User: A proline flanked by two acidic residues stands out in one loop of my target, a PemK/MazF family toxin from a type II toxin-antitoxin system of Bacillales. The binder is a nanobody, and both chains are numbered sequentially, without antibody numbering.

Target: MAKQDTYENGEVFYAFMRYKDHENGVGKDRPVVALKDPETETWQALKITSQIDKKLNHKYGYLMEDWEESGLTSPSIIKCNIEDIEEINPSHIRKKIGELTHRDLTGLLVKLIKVRQVEYQREQRKIQDFEV

Starting nanobody: EVQLVESGGGLVQAGGSLRLSCAASGSISIFLMMRWYRQAPGKQRELVASISIFGTINYVDSVKGRFTISRDNAENTLYLQMNSLKPEDTAVYYCWDLEFGKGNNSYWGQGTQVTVSS

Computed backbone of the complex, before any changes:
């Protein structure tokens, strides 16, 4: 039984995360942020990346202000794109490494809303193009 | 501290449409989840639609395909587009928001009447 079946918003863990659209079992251990989806009452893991030079990571992610205070070793982005978010699997949690500061948790939530709108608009364009 | 104000209700004939809005007044808040509820006289208040910060949307079966919930991040406003209205949709519609913060801070609007005549 994992001790990590209770969480708080903004907790940062080192955890195994699968690569999106890869073959079974392919992934790596990486830092993640836990956030609760209150609609489903499930805990979600958002991947953290140090690839802050990637333009798409800025478009679809939140650049942390206080990454060091949260237990990370380098400037980092929390990825907010829905395809990379997945429900926490307690057996994949390796250790807690910290928690977001209040300003980073607040900023993350704001960015998550914005990214959902960007993704929604992108999906609407695909539907529109398909109907032509 | 947060006041929710619904608008857009009214009287409409069956088959018609209405768009409800819910605006948060006061300081800007982050809402983890936003919902529409409705209550007909003598009945329990029931969930109509919800949208979470993750974009997870849920509808009660009786409105699926007819109602659409959405939020406008720029104006911090929740919408409910109601199409193909039926008399059984007659109710007071309430918005409900779950504010981010310590504890479970939730807020109700005052309600807006929707009346659908046959």
């Amino acid at each position: 039984m994992a001790k990590q079946d209770t969480y708080e918003n903004g907790e940062v863990f080192y955890a195994f995360m699968r690569y999106k659209d890869h073959e079974n079992g392919v992934g790596k251990d990486r830092p993640v942020v836990a956030l609760k989806d209150p609609e489903t009452e499930t805990w979600q893991a958002l991947k953290i990346t140090s690839q802050i030079d990637k333009k798409l990571n800025h478009k679809y992610g939140y650049l942390m202000e206080d990454w060091e205070e949260s237990g990370l070793t380098s400037p980092s982005i929390i990825k907010c794109n829905i395809e990379d978010i997945e429900e926490i699997n307690p057996s994949h949690i390796r250790k807690k490494i910290g928690e977001l500061t209040h300003r980073d948790l607040t900023g993350l939530l704001v960015k998550l809303i914005k990214v959902r709108q960007v993704e929604y608009q992108r999906e609407q364009r695909k539907i529109q193009d398909f109907e032509v | 501290e947060v006041q929710l104000v619904e608008s857009g209700g009214g009287l409409v004939q069956a088959g018609g449409s209405l768009r409800l809005s819910c605006a948060a007044s006061g300081s800007i808040s982050i809402f983890l989840m936003m919902r529409w509820y409705r209550q007909a006289p003598g009945k329990q208040r029931e969930l109509v639609a919800s949208i979470s910060i993750f974009g997870t949307i849920n509808y009660v079966d009786s409105v699926k395909g007819r109602f659409t919930i959405s939020r406008d991040n720029a104006e911090n406003t929740l919408y409910l587009q109601m199409n193909s209205l039926k008399p059984e949709d007659t109710a007071v519609y309430y918005c409900w928001d779950l504010e981010f913060g310590k504890g479970n801070n939730s807020y109700w609007g005052q309600g807006t009447q929707v009346t659908v005549s046959s």

Expert: That is the target's Pro38, between Asp37 and Glu39. The site also takes in nearby strands and a helical stretch from His102 to Tyr120. All the structures and outcomes here come from a structural model, so they are plausible predictions that no measurement has verified.

User: Does glycine in place of the binder's Ile53 undermine what the starting design does well?

Expert: Yes, it is predicted to undermine it severely. Ile53, in CDR2, rests against the target's Leu109, Leu112 and Ile113, a hydrophobic helix face. Glycine has no side chain to cover that face, which probably explains why no reliable pose emerges.

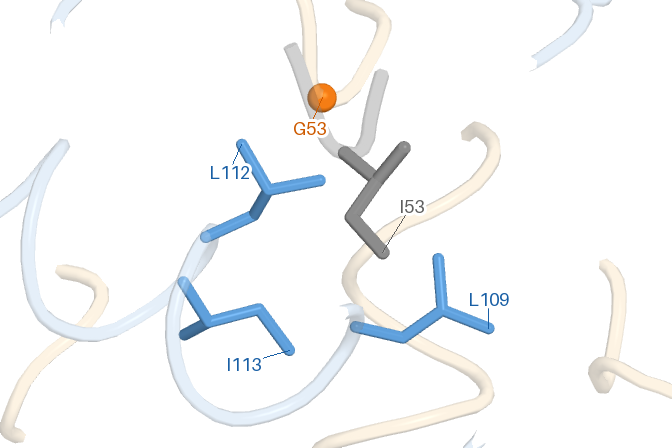
Glycine in place of Ile53 near the target's Leu109, Leu112 and Ile113, with the old side chain gray, the new one orange and target residues blue. Here and below, any dashes link polar atoms that lie close in one sampled model; the discussion ignores those that don't recur across predictions.

User: Is the mutant with glycine in place of Leu98 an improvement?

Expert: No, it is a large step backward in the model. Leu98, in CDR3, lies against the target's Pro38, and the mutant cannot be placed with confidence. Glycine may both remove that nonpolar contact and loosen the loop.

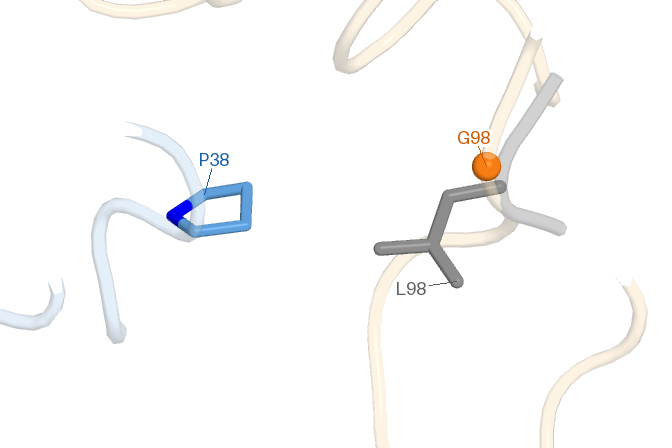
Glycine in place of Leu98, beside the target's Pro38.

User: Does tryptophan in place of Asn58 make a weaker binder?

Expert: Not weaker; it is predicted to be stronger. Asn58, in CDR2, hydrogen-bonds to the target's Glu39, whereas tryptophan only grazes it. The contacts don't explain the gain, though they suggest that this bond is dispensable. This mutant becomes the incumbent, the best design so far and the base for further mutations.

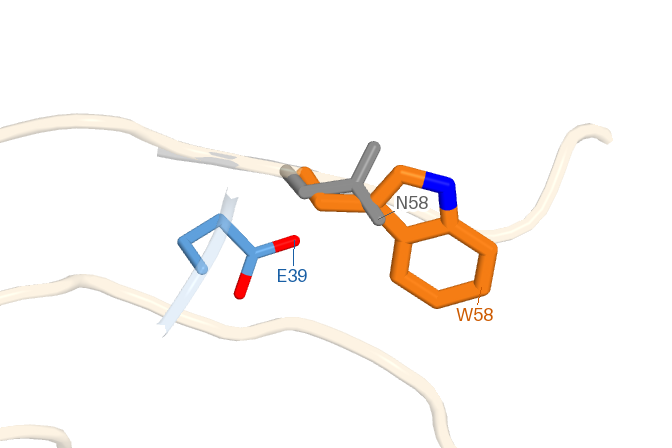
Tryptophan in place of Asn58, beside the target's Glu39.

User: Would leucine in place of Met33 disrupt binding?

Expert: No, it enhances predicted binding. Both side chains sit against the target's Pro38 and Glu39 from CDR1. With the partners unchanged, one possible reason is that branched, less flexible leucine fits the same spot more snugly. Leu33 joins Trp58 in the incumbent.

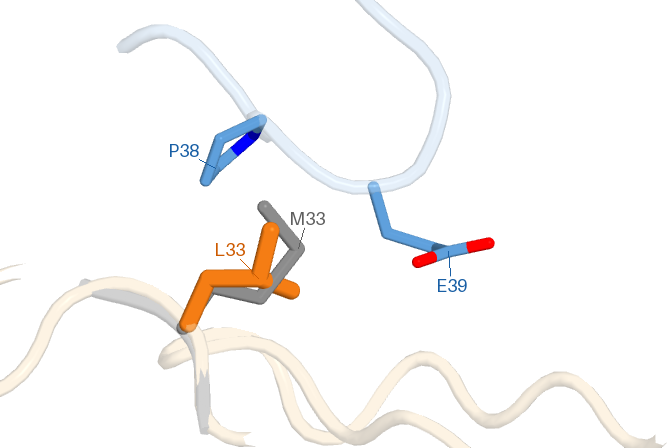
Leucine in place of Met33, beside the target's Pro38 and Glu39.

User: Do tyrosine in place of Ser52 and valine in place of Ile53 together undermine the incumbent?

Expert: Yes, badly, according to the model. In the incumbent, Ser52 hydrogen-bonds to the target's Asp37 while Ile53 covers the helix, but the mutant has no dependable pose. Tyrosine may crowd the acidic loop and valine may fall short of the helix; this pair cannot separate the two effects.

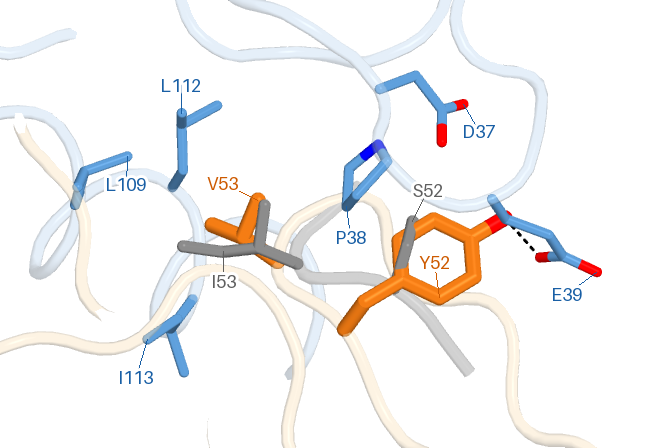
Tyrosine in place of Ser52 and valine in place of Ile53, with the target's Asp37 to Glu39, Leu109, Leu112 and Ile113.

User: Is the mutant with phenylalanine in place of Leu33 and histidine in place of Ser52 an improvement?

Expert: No, it is predicted to be far worse. Leu33 and Ser52 meet the target's loop from Asp37 to Glu39, and with rings at both positions the model finds no convincing arrangement. Crowding is a plausible cause, though neither mutation can be singled out.

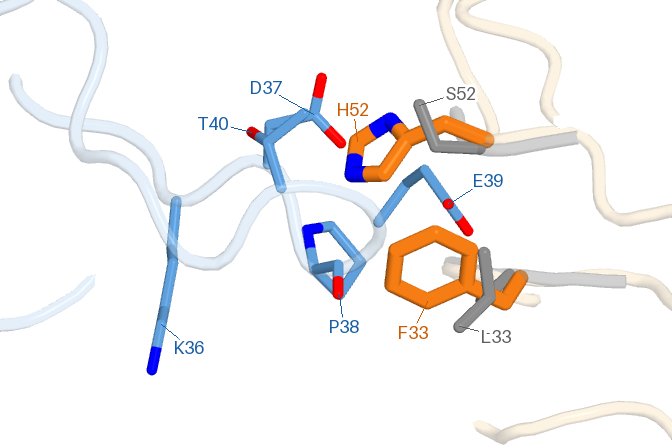
Phenylalanine in place of Leu33 and histidine in place of Ser52, laid onto the earlier design's pose beside the target's Lys36 to Thr40.

User: Does tyrosine in place of Thr56 weaken the binder?

Expert: Yes, predicted binding is much weaker. Thr56, in CDR2, hydrogen-bonds to the target's Asp37 and touches Glu39. Tyrosine still touches Asp37 but bonds to the target's Gln44 instead, while the binder's Arg35 gains a salt bridge to Glu39. These new contacts apparently cannot replace a small hydroxyl side chain bonded to Asp37.

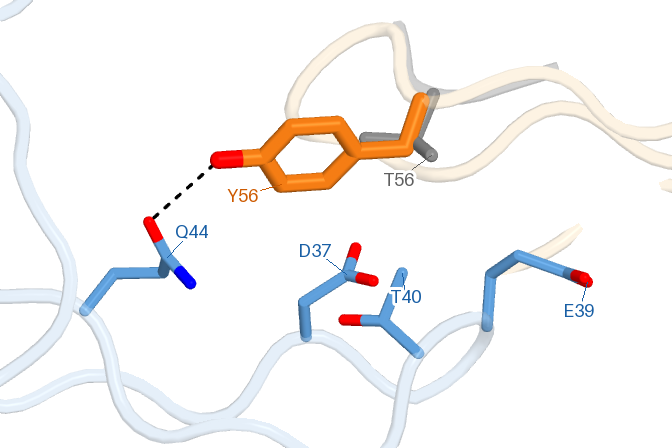
Tyrosine in place of Thr56, with the target's Asp37, Glu39 and Gln44.

User: Would glutamate in place of Leu32, with serine in place of Phe54, disrupt binding?

Expert: Yes, the model expects severe disruption. Leu32, in CDR1, touches the target's Leu109, and Phe54, in CDR2, nestles among its Leu35, Asp37, Gln44, Ile85 and Leu112. The mutant yields no trustworthy pose, probably because polar side chains suit these largely greasy surfaces poorly.

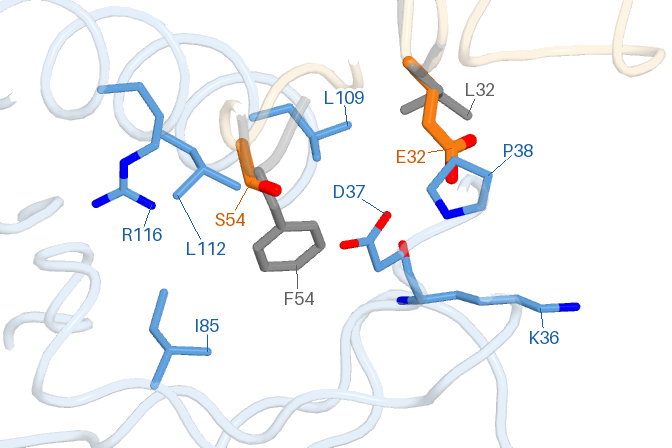
Glutamate in place of Leu32 and serine in place of Phe54, laid onto the earlier design's pose near the target's Asp37, Ile85, Leu109 and Leu112.

User: Do valine in place of Ile30 and tyrosine in place of Gly55 undermine the incumbent?

Expert: No, they are predicted to build on it. In CDR1, Val30 keeps the target's Leu109 but lets go of Val110. In CDR2, Gly55 scarcely reaches the target's Arg116, whereas tyrosine lies along Ile113, Arg116, Gln117 and Tyr120.

The binder's Ser52, Ile57 and framework Arg71 also gain contacts with the target's Pro38, Tyr120 and Ile113 respectively, though the binder's Asn73 loses a hydrogen bond to the Ile113 backbone. Wider coverage of the helix may explain the gain, but neither mutation is tested alone. Both enter the incumbent.

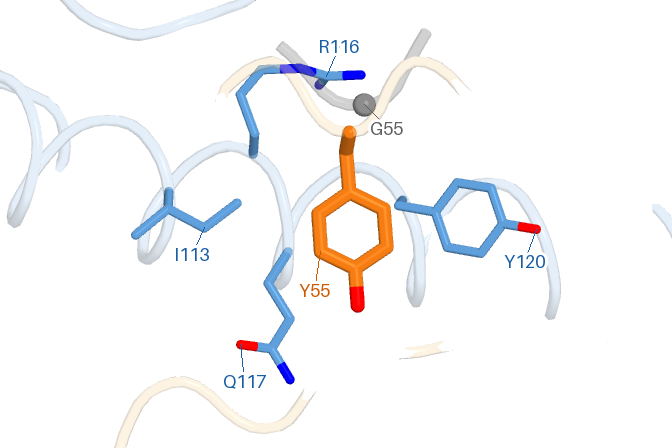
Tyrosine in place of Gly55, with the target's Ile113, Arg116, Gln117 and Tyr120.

User: Is the mutant with methionine in place of Phe54 and valine in place of Phe100 an improvement?

Expert: No, it is a big predicted setback. Met54 keeps several of the ring's contacts, and the backbone hydrogen bond to the target's Arg116, but loses Leu46 and Ile85. In CDR3, Phe100 spans the target's His102, Leu105 and Leu109, while valine reaches only Leu109. The binder's Ile53 also slips off Leu112. Thinner hydrophobic packing is the likely cause, at either position or both.

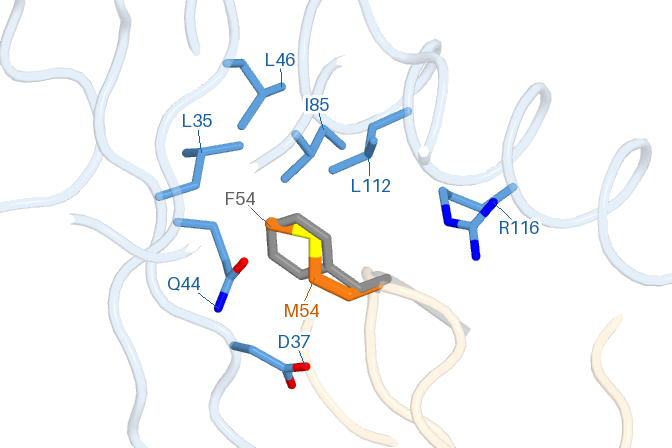
Methionine in place of Phe54, with the target's Leu35, Leu46, Ile85, Leu112 and Arg116.

User: Does valine in place of Ile53, on its own, make a weaker binder?

Expert: Yes, far weaker in the model. Valine retains the target's Ile113 but loses Leu109 and Leu112, and the nanobody shifts. Its Ser52 loses the target's Asp37 and Pro38, and its Phe54 leaves Leu35 while picking up Ile113 and Arg116. Isoleucine's one extra carbon seems to help seat the whole loop.

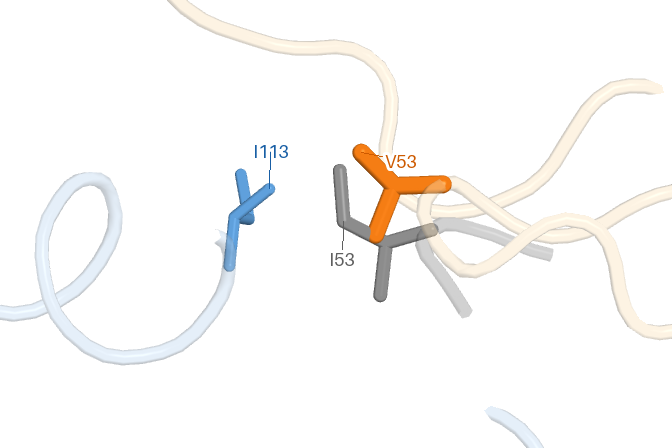
Valine in place of Ile53 beside the target's Ile113, with the old binder laid onto the new pose.

User: Would arginine in place of Trp58 disrupt binding?

Expert: No, predicted binding looks about the same. Arginine forms a salt bridge with the target's Glu39, which tryptophan merely brushes. The binder's Arg35 forms one too, while its Ser52 loses contact with Pro38. Charge pairing may bring little here because water competes for the same groups. The incumbent keeps Trp58.

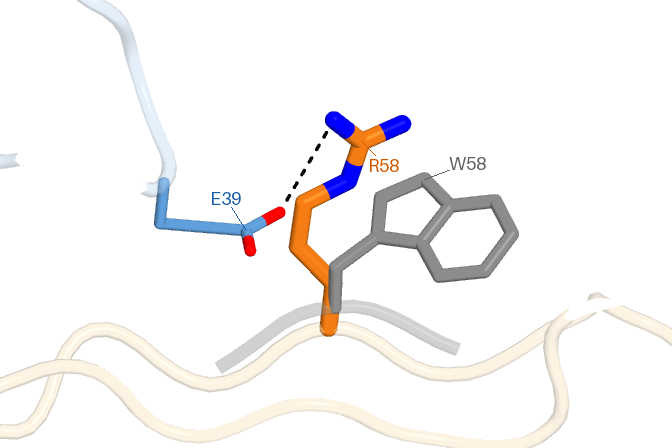
Arginine in place of Trp58, beside the target's Glu39.

User: Does glutamate in place of Leu32, by itself, undermine the incumbent?

Expert: Yes, the prediction is plainly worse. Leucine touches the target's Leu109, whereas glutamate touches Pro38 instead. The binder's Tyr55 loses the target's Ile113, and its Phe100 picks up Asn9. A charge seems ill suited to the hydrophobic helix face. The drop is milder than when Ser54 comes with it, although the incumbent differs between the two.

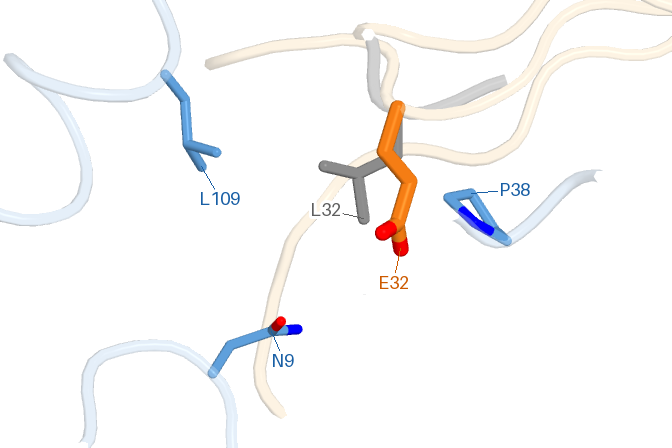
Glutamate in place of Leu32, with the target's Asn9, Pro38 and Leu109.

User: Is the mutant with alanine in place of Ser52 an improvement?

Expert: No, it is a large step backward in the model. Serine bonds to the target's Asp37 and touches Pro38, while alanine only skims Arg116 in a shifted pose. The binder's Phe54 loses Leu112 and its Tyr55 loses Ile113 and Arg116, though its Leu98 and Phe100 gain contacts. Since alanine is serine without the hydroxyl, the bond to Asp37 probably helps position CDR2.

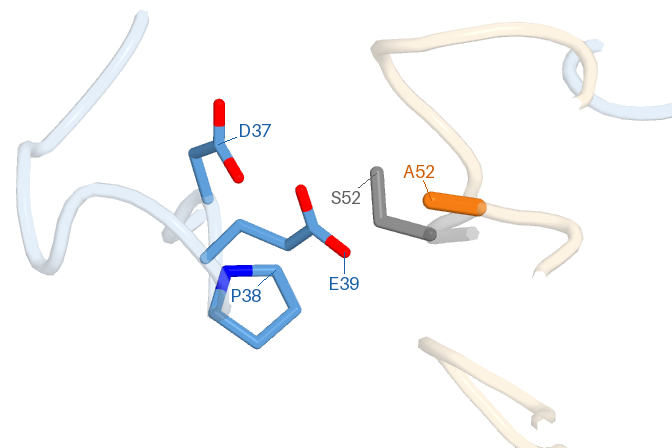
Alanine in place of Ser52, with the target's Asp37, Pro38 and Glu39.

User: Do aspartate in place of Ile53 and phenylalanine in place of Tyr55 weaken the binder?

Expert: Yes, they are predicted to weaken it greatly. Both original residues lie on the target's helix, between Leu109 and Tyr120, and the mutant finds no credible pose. A charge against that hydrophobic face is the likelier culprit, but the loss of tyrosine's hydroxyl is not tested separately.

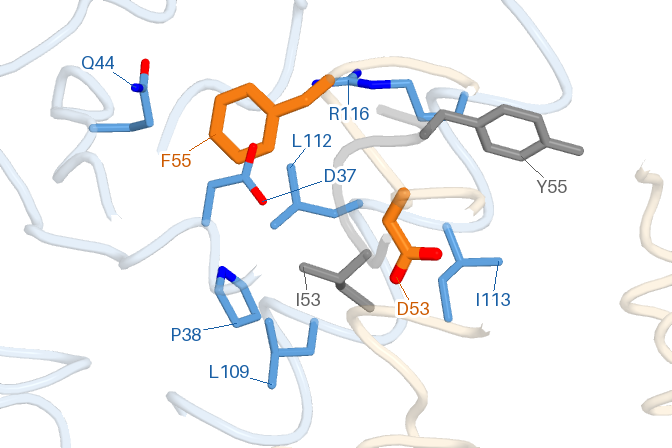
Aspartate in place of Ile53 and phenylalanine in place of Tyr55, with the target's Leu109, Leu112, Ile113 and Arg116.

User: Would leucine in place of Ile53, with tyrosine in place of Phe54, disrupt binding?

Expert: Yes, the modelled disruption is large. Leu53 keeps only the target's Ile113, and Tyr54 rests only on Arg116, outside the pocket that phenylalanine fills. The binder's Ser52 loses Pro38, and its Tyr55 and Arg71 lose Ile113. Different branching, an added hydroxyl or both may spoil a close fit.

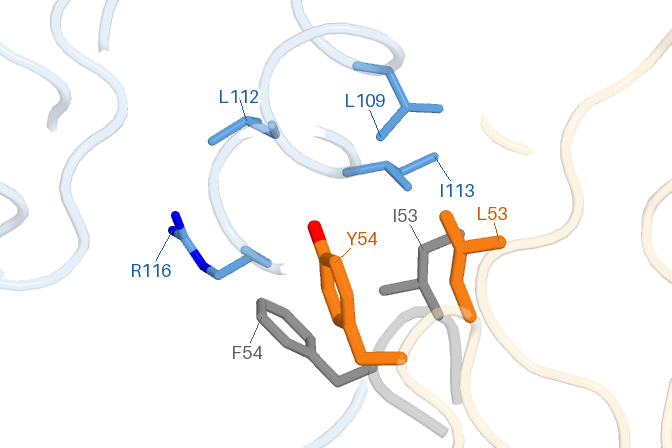
Leucine in place of Ile53 and tyrosine in place of Phe54 near the target's Leu109, Leu112, Ile113 and Arg116, with the old binder laid onto the new pose.

User: Which design comes out best, and what does this target want?

Expert: The incumbent with Val30, Leu33, Tyr55 and Trp58 is predicted to bind far better than the start, and its interface is modelled with confidence.

Final nanobody: EVQLVESGGGLVQAGGSLRLSCAASGSISVFLLMRWYRQAPGKQRELVASISIFYTIWYVDSVKGRFTISRDNAENTLYLQMNSLKPEDTAVYYCWDLEFGKGNNSYWGQGTQVTVSS

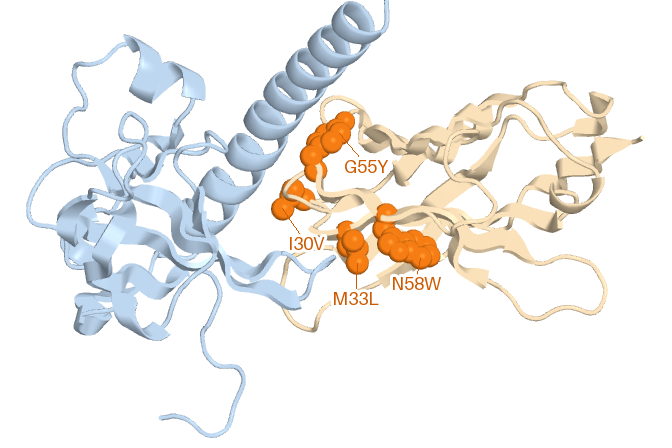
The whole final complex, with the target pale blue, the binder pale orange and side chains that differ from the start as orange spheres.

The predictions favor an interface carried by CDR2. The binder needs isoleucine at 53 against the target's Leu109, Leu112 and Ile113, and small hydroxyl side chains, Ser52 and Thr56, bonded to the target's Asp37. Its Phe54 fills the pocket lined by the target's Leu35, Leu46, Ile85 and Leu112, and its Tyr55 extends along the helix to Tyr120, though both are judged only from paired mutations.

Around that core, the model favors nonpolar side chains: the binder's Val30, Leu32 and Phe100 on the target's Leu109, Leu33 on Pro38, and leucine over glycine at 98. Binder position 58 takes tryptophan or arginine about equally well. The predictions argue against shortening Ile53, removing Ser52's hydroxyl, putting rings at 52 or 56, and placing acidic residues against the hydrophobic helix.